The target is a DUF3892 domain-containing protein. Its site spans the N-terminus, neighboring strands and loops, and part of a helix.

Target sequence: MSERKQISCINKNDRSSAYERIASVGGTHNGLRWKLSLSTAILAIENKTSSFYTSVGGHVRNVIVSTRNGVKYLKTEADHDTPDNLLSLPECP

Starting antibody Fv: VH: EVQLQQSGAELVRPGASVKLSCKASGYTFTTGPLHWVKQTPVHGLEWIGAINPENGDTVYNQKFKGKATLTADISSTTAYMELRSLTSEDSAVYFCISIPLNRGRDYWGQGTTLTVSS VL: DIVMTQSPSSLAVSAGEKVTLSCKSSQSLLKAGSDEQDLAWYQQKPGLSPTLLIYWASTRYSGVPDRFTGSGSGTDFTLTITSVQAEDLAVYYCKQYEKLYTFGGGTKLEIK

This is the structural model for those sequences.
């Protein structure tokens, strides 16, 4: 069963490139905390095994996979070619 | 291969408690929640609750609060459901369900039949 | 609480026939900003655990035969089985998983 989950937090690594800085994405779904590595989340979207969105200021945005210089990363549909909306989320606990 | 092996059938008296187990294998146990579902002819399938085994978070269907308690043991990759103050209304087949976040589907155990009888 | 109502409760058909099973939710499963609806269909063969057929209302799970089609939107959903086969003998359940989890009462499909 594939569930559509809100990403409400991330964990960052120390990489200088914004396109590589997200290590994990996470949130709370139906009362349970969850977290996935970036690579697992990308594969889940590509394989249609999960779907993710953000909800910030009442705005719901789908999270999609994009590629820059051969590097896959996550962005919201509202972003230009950058993960800036995801990078603004708080750290996961 | 992902497998959930549930404990064997139980025959118990009213007023007792029982602890059902669900042993998981074939994946990393902490990658997703474990759910429990009750099946009876009268009500069909009813969701009882879920646990995140990594941090112990639980959520319950309001109908089953006070009846069911969910726990998990990471070292044995086993989830448990304790049902207390048993009545004949608790007689059912109980399924555990794993939803690993990296697999895109749910995996159901084989079910445990609980019979509560005088 | 979202209540799920399935109909009919049972039916019997000949092999090769088309069947349509109904599932209705007490609340819309449409989400603002999304076309995905958190509705699944399960097949439970006699003596076995349920297995996933359809998720997101219309997406077939991997390996599910093309004769199984999920459709519908909002509060009204259907599972269509074209050219029913003997191995399709089962109880079929819908489940909403948008707000907690609620199953329909099931539809028993028999083959004459």

Numbering is sequential along each chain, and residues without a heavy-chain or light-chain label belong to the target. Every structure and outcome here is computed, and binding has not been measured. Each design is compared with the parent sequence, the best one so far.

## Design 1: heavy-chain 52 and 103

The replacements are heavy-chain N52Q and R103M. The asparagine hydrogen-bonds to the R33 backbone, and the arginine grazes T49.

Predicted affinity is essentially unchanged, and the parent sequence stays. The glutamine keeps the hydrogen bond and adds packing against L32, while the methionine remains at the fringe of the interface.

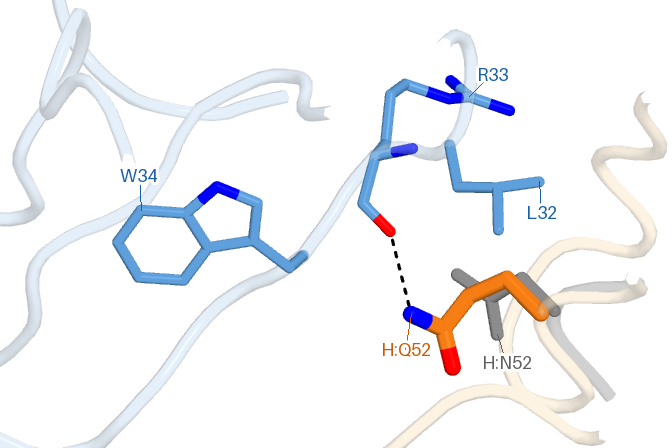
Heavy-chain N52Q beside L32, R33 and W34, with the old side chain gray, the new one orange and target residues blue. The close-ups each come from a single predicted structure, whose polar contacts are dashed; the text follows the consensus of the predictions, so the two can differ.

## Design 2: heavy-chain 31 and 101

Heavy-chain T31D and L101E replace a threonine with no steady target contact and a CDR-H3 leucine lying against W34 and L36.

The calculation favors the pair, and both are carried forward. The glutamate still touches L36 and forms a salt bridge with K5, while heavy-chain N102 gains hydrogen bonds to the helix backbone. Glutamate plausibly suits a hydrophobic patch bordered by lysine, although the aspartate may also contribute.

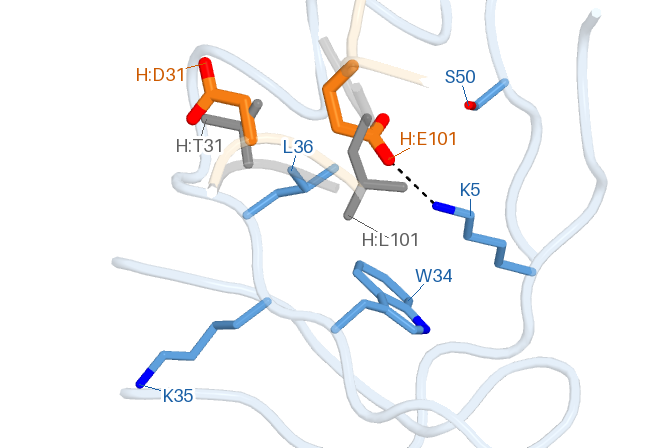
Heavy-chain L101E and T31D, with K5, W34, L36 and S50.

## Design 3: heavy-chain 50 and 102

Heavy-chain A50F and N102L alter an alanine that brushes L32 and an asparagine that hydrogen-bonds to T49 and the backbones of T40 and A44.

The design is strongly disfavored by the calculation, which cannot place the antibody reliably. Leucine cannot make those hydrogen bonds, and phenylalanine may crowd its surroundings, so either could be responsible.

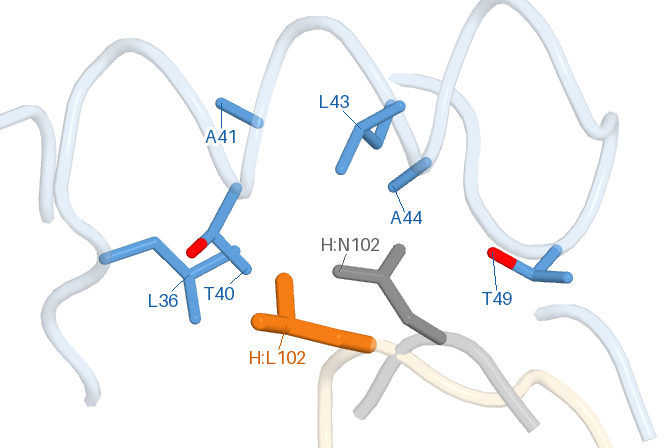
Heavy-chain N102L laid onto the parent's pose, near T40, A44 and T49.

## Design 4: light-chain 97 and 100

Light-chain Y97E and L100I both lie in CDR-L3. The tyrosine rests on M1 and E3 and hydrogen-bonds to the S2 backbone. The leucine meets N30 through both side chain and backbone.

Predicted affinity decreases sharply, and no dependable binding geometry emerges. A carboxylate near E3 may be repelled, and isoleucine's branching may disturb the loop.

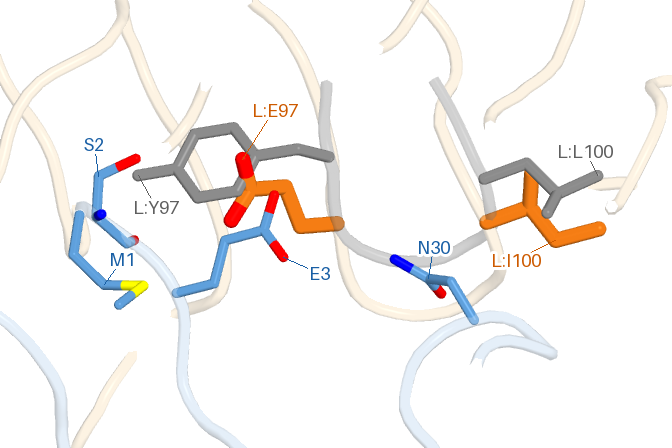
Light-chain Y97E and L100I, with M1, S2, E3 and N30.

## Design 5: heavy-chain 106, light-chain 100

Heavy-chain D106R replaces a CDR-H3 aspartate that scarcely reaches M1, and light-chain L100F replaces the leucine against N30.

Predicted affinity increases, and this becomes the parent sequence. The arginine lies along M1 and forms a salt bridge with E3, while the phenylalanine preserves both N30 contacts. Heavy-chain E101 gains hydrogen bonds to T49 and S50, and heavy-chain N102 trades its bonds to T40 and A44 for packing on L43. The new charge pair is a likely contributor, though neither replacement is tested alone.

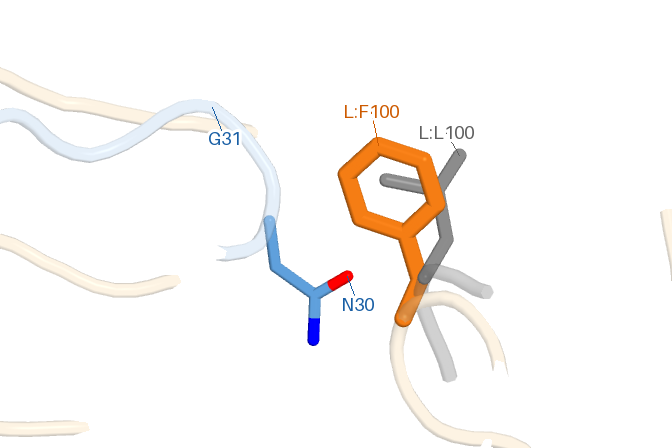
Light-chain L100F beside N30 and G31.

## Design 6: heavy-chain 58, light-chain 101

Heavy-chain T58I accompanies light-chain Y101R. The threonine skims G31 and L32, whereas the tyrosine packs against and hydrogen-bonds to both E3 and N30.

The calculation strongly disfavors this design. The isoleucine only brushes L32, and the arginine forms a salt bridge with E3 but loses N30. One charge pair may be a poor substitute for a ring that engages two residues.

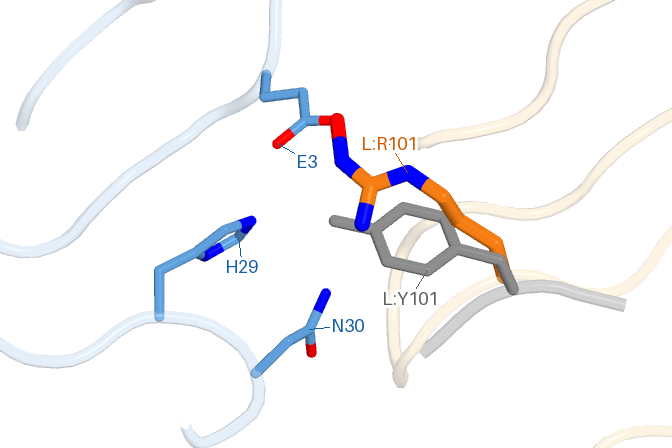
Light-chain Y101R with E3, H29 and N30.

## Design 7: heavy-chain 101, light-chain 34

Heavy-chain E101L removes the glutamate contacting K5, L36, T49 and S50. Light-chain S34Y enlarges a serine that just reaches R4.

Predicted affinity decreases. The tyrosine packs against R4, but the restored leucine holds only L36. Together with design 2, this suggests that the glutamate's polar contacts matter.

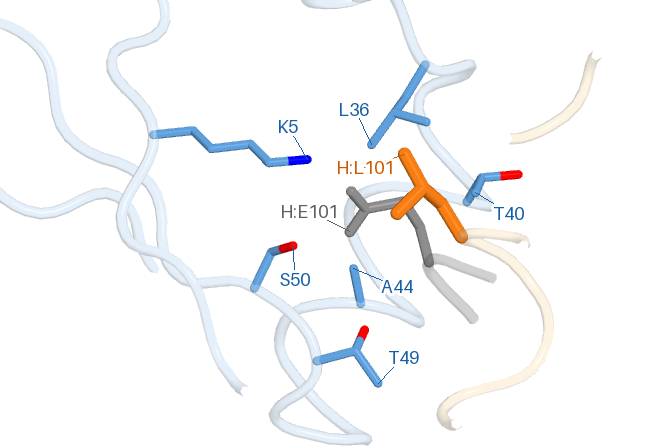
Heavy-chain E101L with K5, L36, T49 and S50.

## Design 8: heavy-chain 101, light-chain 100

Heavy-chain E101D shortens the glutamate between K5 and S50, and light-chain F100H changes the ring resting on N30.

The pair is heavily disfavored by the calculation. Aspartate retains the K5 salt bridge and L36 contact but loses the hydrogen bonds to T49 and S50, while histidine hardly meets N30. Reach may matter as well as charge, although the histidine could account for much of the loss.

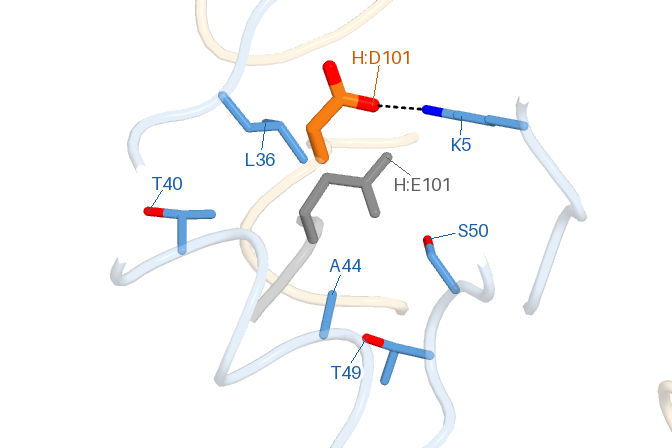
Heavy-chain E101D near K5, L36, T49 and S50.

## Design 9: heavy-chain 57 and 101

Heavy-chain D57S and E101S exchange two acids for serines. The CDR-H2 aspartate touches L32 and pairs with R33, and the glutamate pairs with K5.

Predicted affinity decreases greatly. The serines keep contacts with R33, L36 and T49, but both salt bridges disappear, along with the aspartate's L32 packing and the glutamate's bond to S50. Short neutral side chains probably complement these basic residues poorly.

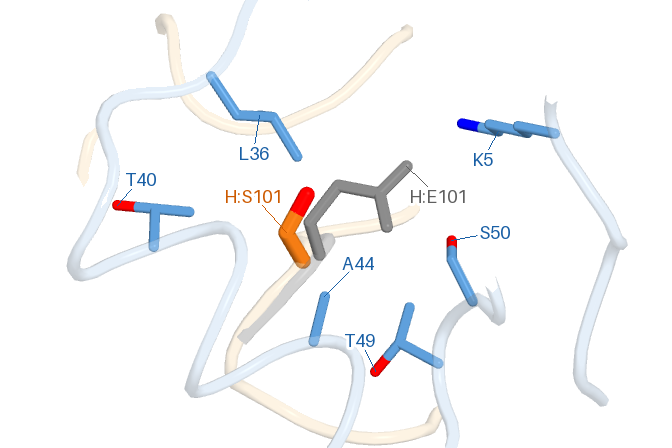
Heavy-chain E101S with K5, L36, T49 and S50.

## Design 10: heavy-chain 101 and 103

Heavy-chain E101P and R103Q replace the glutamate bonded to K5 and S50 and an arginine lightly touching N47 and T49.

The calculation disfavors the design. Proline packs against L36 and T40, and both new residues bond to T49 through their backbones. The loss of the glutamate's side-chain bonds, and of the heavy-chain R106 salt bridge to E3, probably outweighs these contacts.

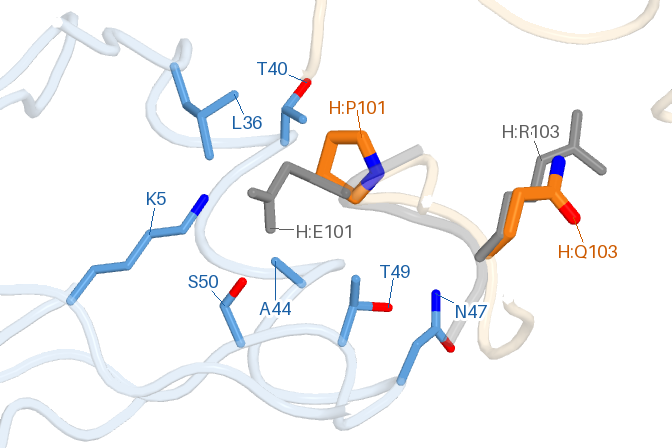
Heavy-chain E101P and R103Q, with K5, L36, T40, N47 and T49.

## Design 11: heavy-chain 33 and 104

Heavy-chain P33W and G104H introduce aromatic rings. The proline grazes L32, and the glycine's backbone hydrogen-bonds to T49.

Predicted affinity decreases steeply, leaving the antibody's placement uncertain. No contacts are available to explain this, but either ring may be too bulky, or CDR-H3 may need glycine's flexibility.

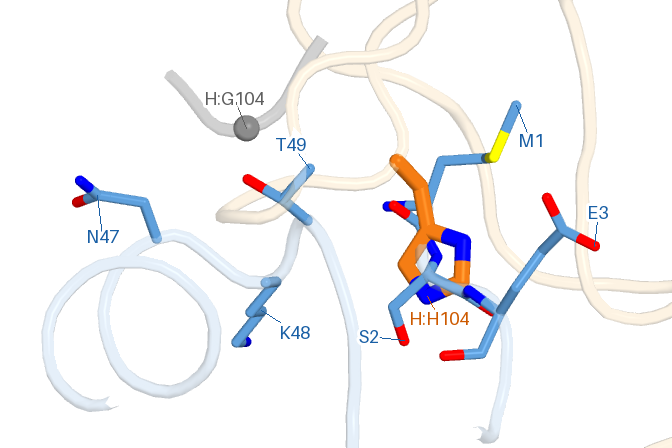
Heavy-chain G104H laid onto the parent's pose, near M1, E3, K48 and T49.

## Design 12: heavy-chain 106, light-chain 97

Heavy-chain R106P replaces the arginine engaging M1 and E3. Light-chain Y97F removes the hydroxyl from a tyrosine that now only skims S2 and E3.

This pair is disfavored by the calculation. Phenylalanine settles against M1 and E3, but proline makes no lasting contact, and CDR-H3 loses contacts with L43, N47 and T49. The missing salt bridge and an altered loop are both plausible causes.

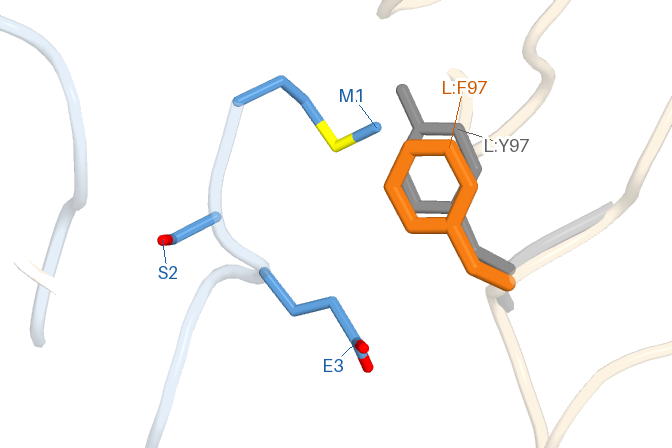
Light-chain Y97F beside M1, S2 and E3.

## Design 13: light-chain 31 and 32

Light-chain K31E and A32P are neighbors in CDR-L1. The lysine lies against R4, and the alanine has no steady target contact.

Predicted affinity increases, and both replacements join the parent sequence. The glutamate packs against R4 without a clear salt bridge, and the proline just brushes it. These contacts explain little, but removing a positive charge beside R4 may relieve repulsion, and proline may stiffen the loop.

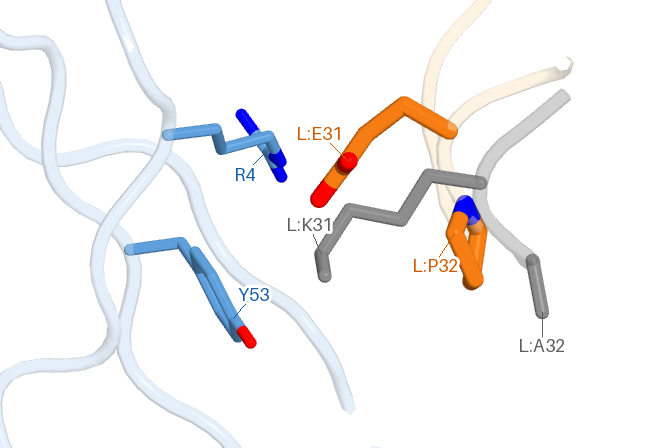
Light-chain K31E and A32P, with R4 and Y53.

## Design 14: light-chain 95 and 101

Light-chain K95R and Y101H change a lysine in marginal contact with M1 and the tyrosine spanning E3 and N30.

The calculation disfavors them by a wide margin. The arginine finds no steady partner, the histidine scarcely reaches E3 or N30, and CDR-H2 loses packing on G31 and L32. As in design 6, the tyrosine seems hard to replace, though a second replacement again clouds the inference.

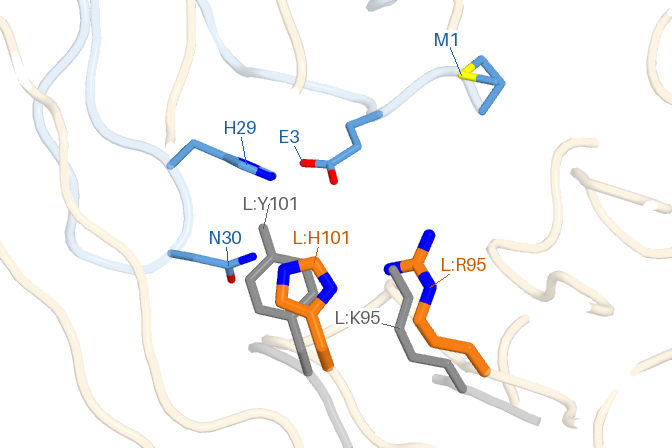
Light-chain Y101H and K95R, with M1, E3, H29 and N30.

## Design 15: heavy-chain 58 and 101

Heavy-chain T58I and E101M replace the threonine near G31 and L32 and the glutamate contacting K5, L36, T49 and S50.

Predicted affinity decreases. The isoleucine stays peripheral, and methionine packs against K5, W34 and L36 without polar bonds. Neither this packing nor a new salt bridge from light-chain E31 to R4 appears to make up for the contacts lost.

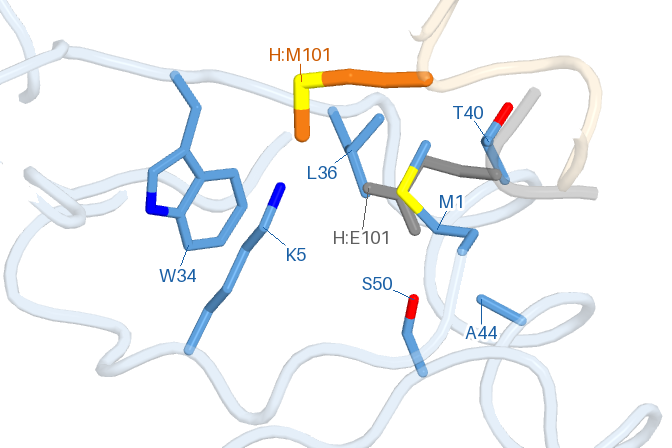
Heavy-chain E101M with K5, W34, L36 and S50.

## The resulting interface

The best sequence overall is design 13, carrying heavy-chain T31D, L101E and D106R and light-chain K31E, A32P and L100F. The calculation strongly favors it over the starting antibody and models its interface with confidence.

Final sequence: VH: EVQLQQSGAELVRPGASVKLSCKASGYTFTDGPLHWVKQTPVHGLEWIGAINPENGDTVYNQKFKGKATLTADISSTTAYMELRSLTSEDSAVYFCISIPENRGRRYWGQGTTLTVSS VL: DIVMTQSPSSLAVSAGEKVTLSCKSSQSLLEPGSDEQDLAWYQQKPGLSPTLLIYWASTRYSGVPDRFTGSGSGTDFTLTITSVQAEDLAVYYCKQYEKFYTFGGGTKLEIK

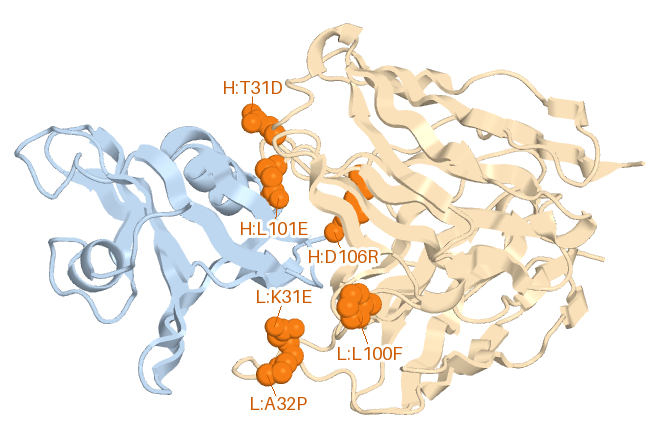
The final complex, with the target pale blue, the antibody pale orange and side chains that differ from the start as orange spheres.

The predictions favor a binder that matches the target's charges with side chains of suitable length. Glutamate at heavy-chain 101 has the most support, pairing with K5 while reaching L36, T49 and S50. Heavy-chain D57 pairs with R33, and heavy-chain R106 with E3. Beside R4, light-chain E31 and P32 are preferred together over lysine and alanine.

Around these charges, the favored models place aromatic light-chain Y97 on M1, light-chain F100 on N30, and light-chain Y101 across E3 and N30. They also keep polar heavy-chain N102 against the helix and small heavy-chain G104 beside T49.

The predictions argue against shortening or neutralizing heavy-chain E101, replacing light-chain Y101, putting an acid at light-chain 97, or adding bulk at heavy-chain 33, 50 and 104. Because every design changes two residues, each preference for a single position remains an inference.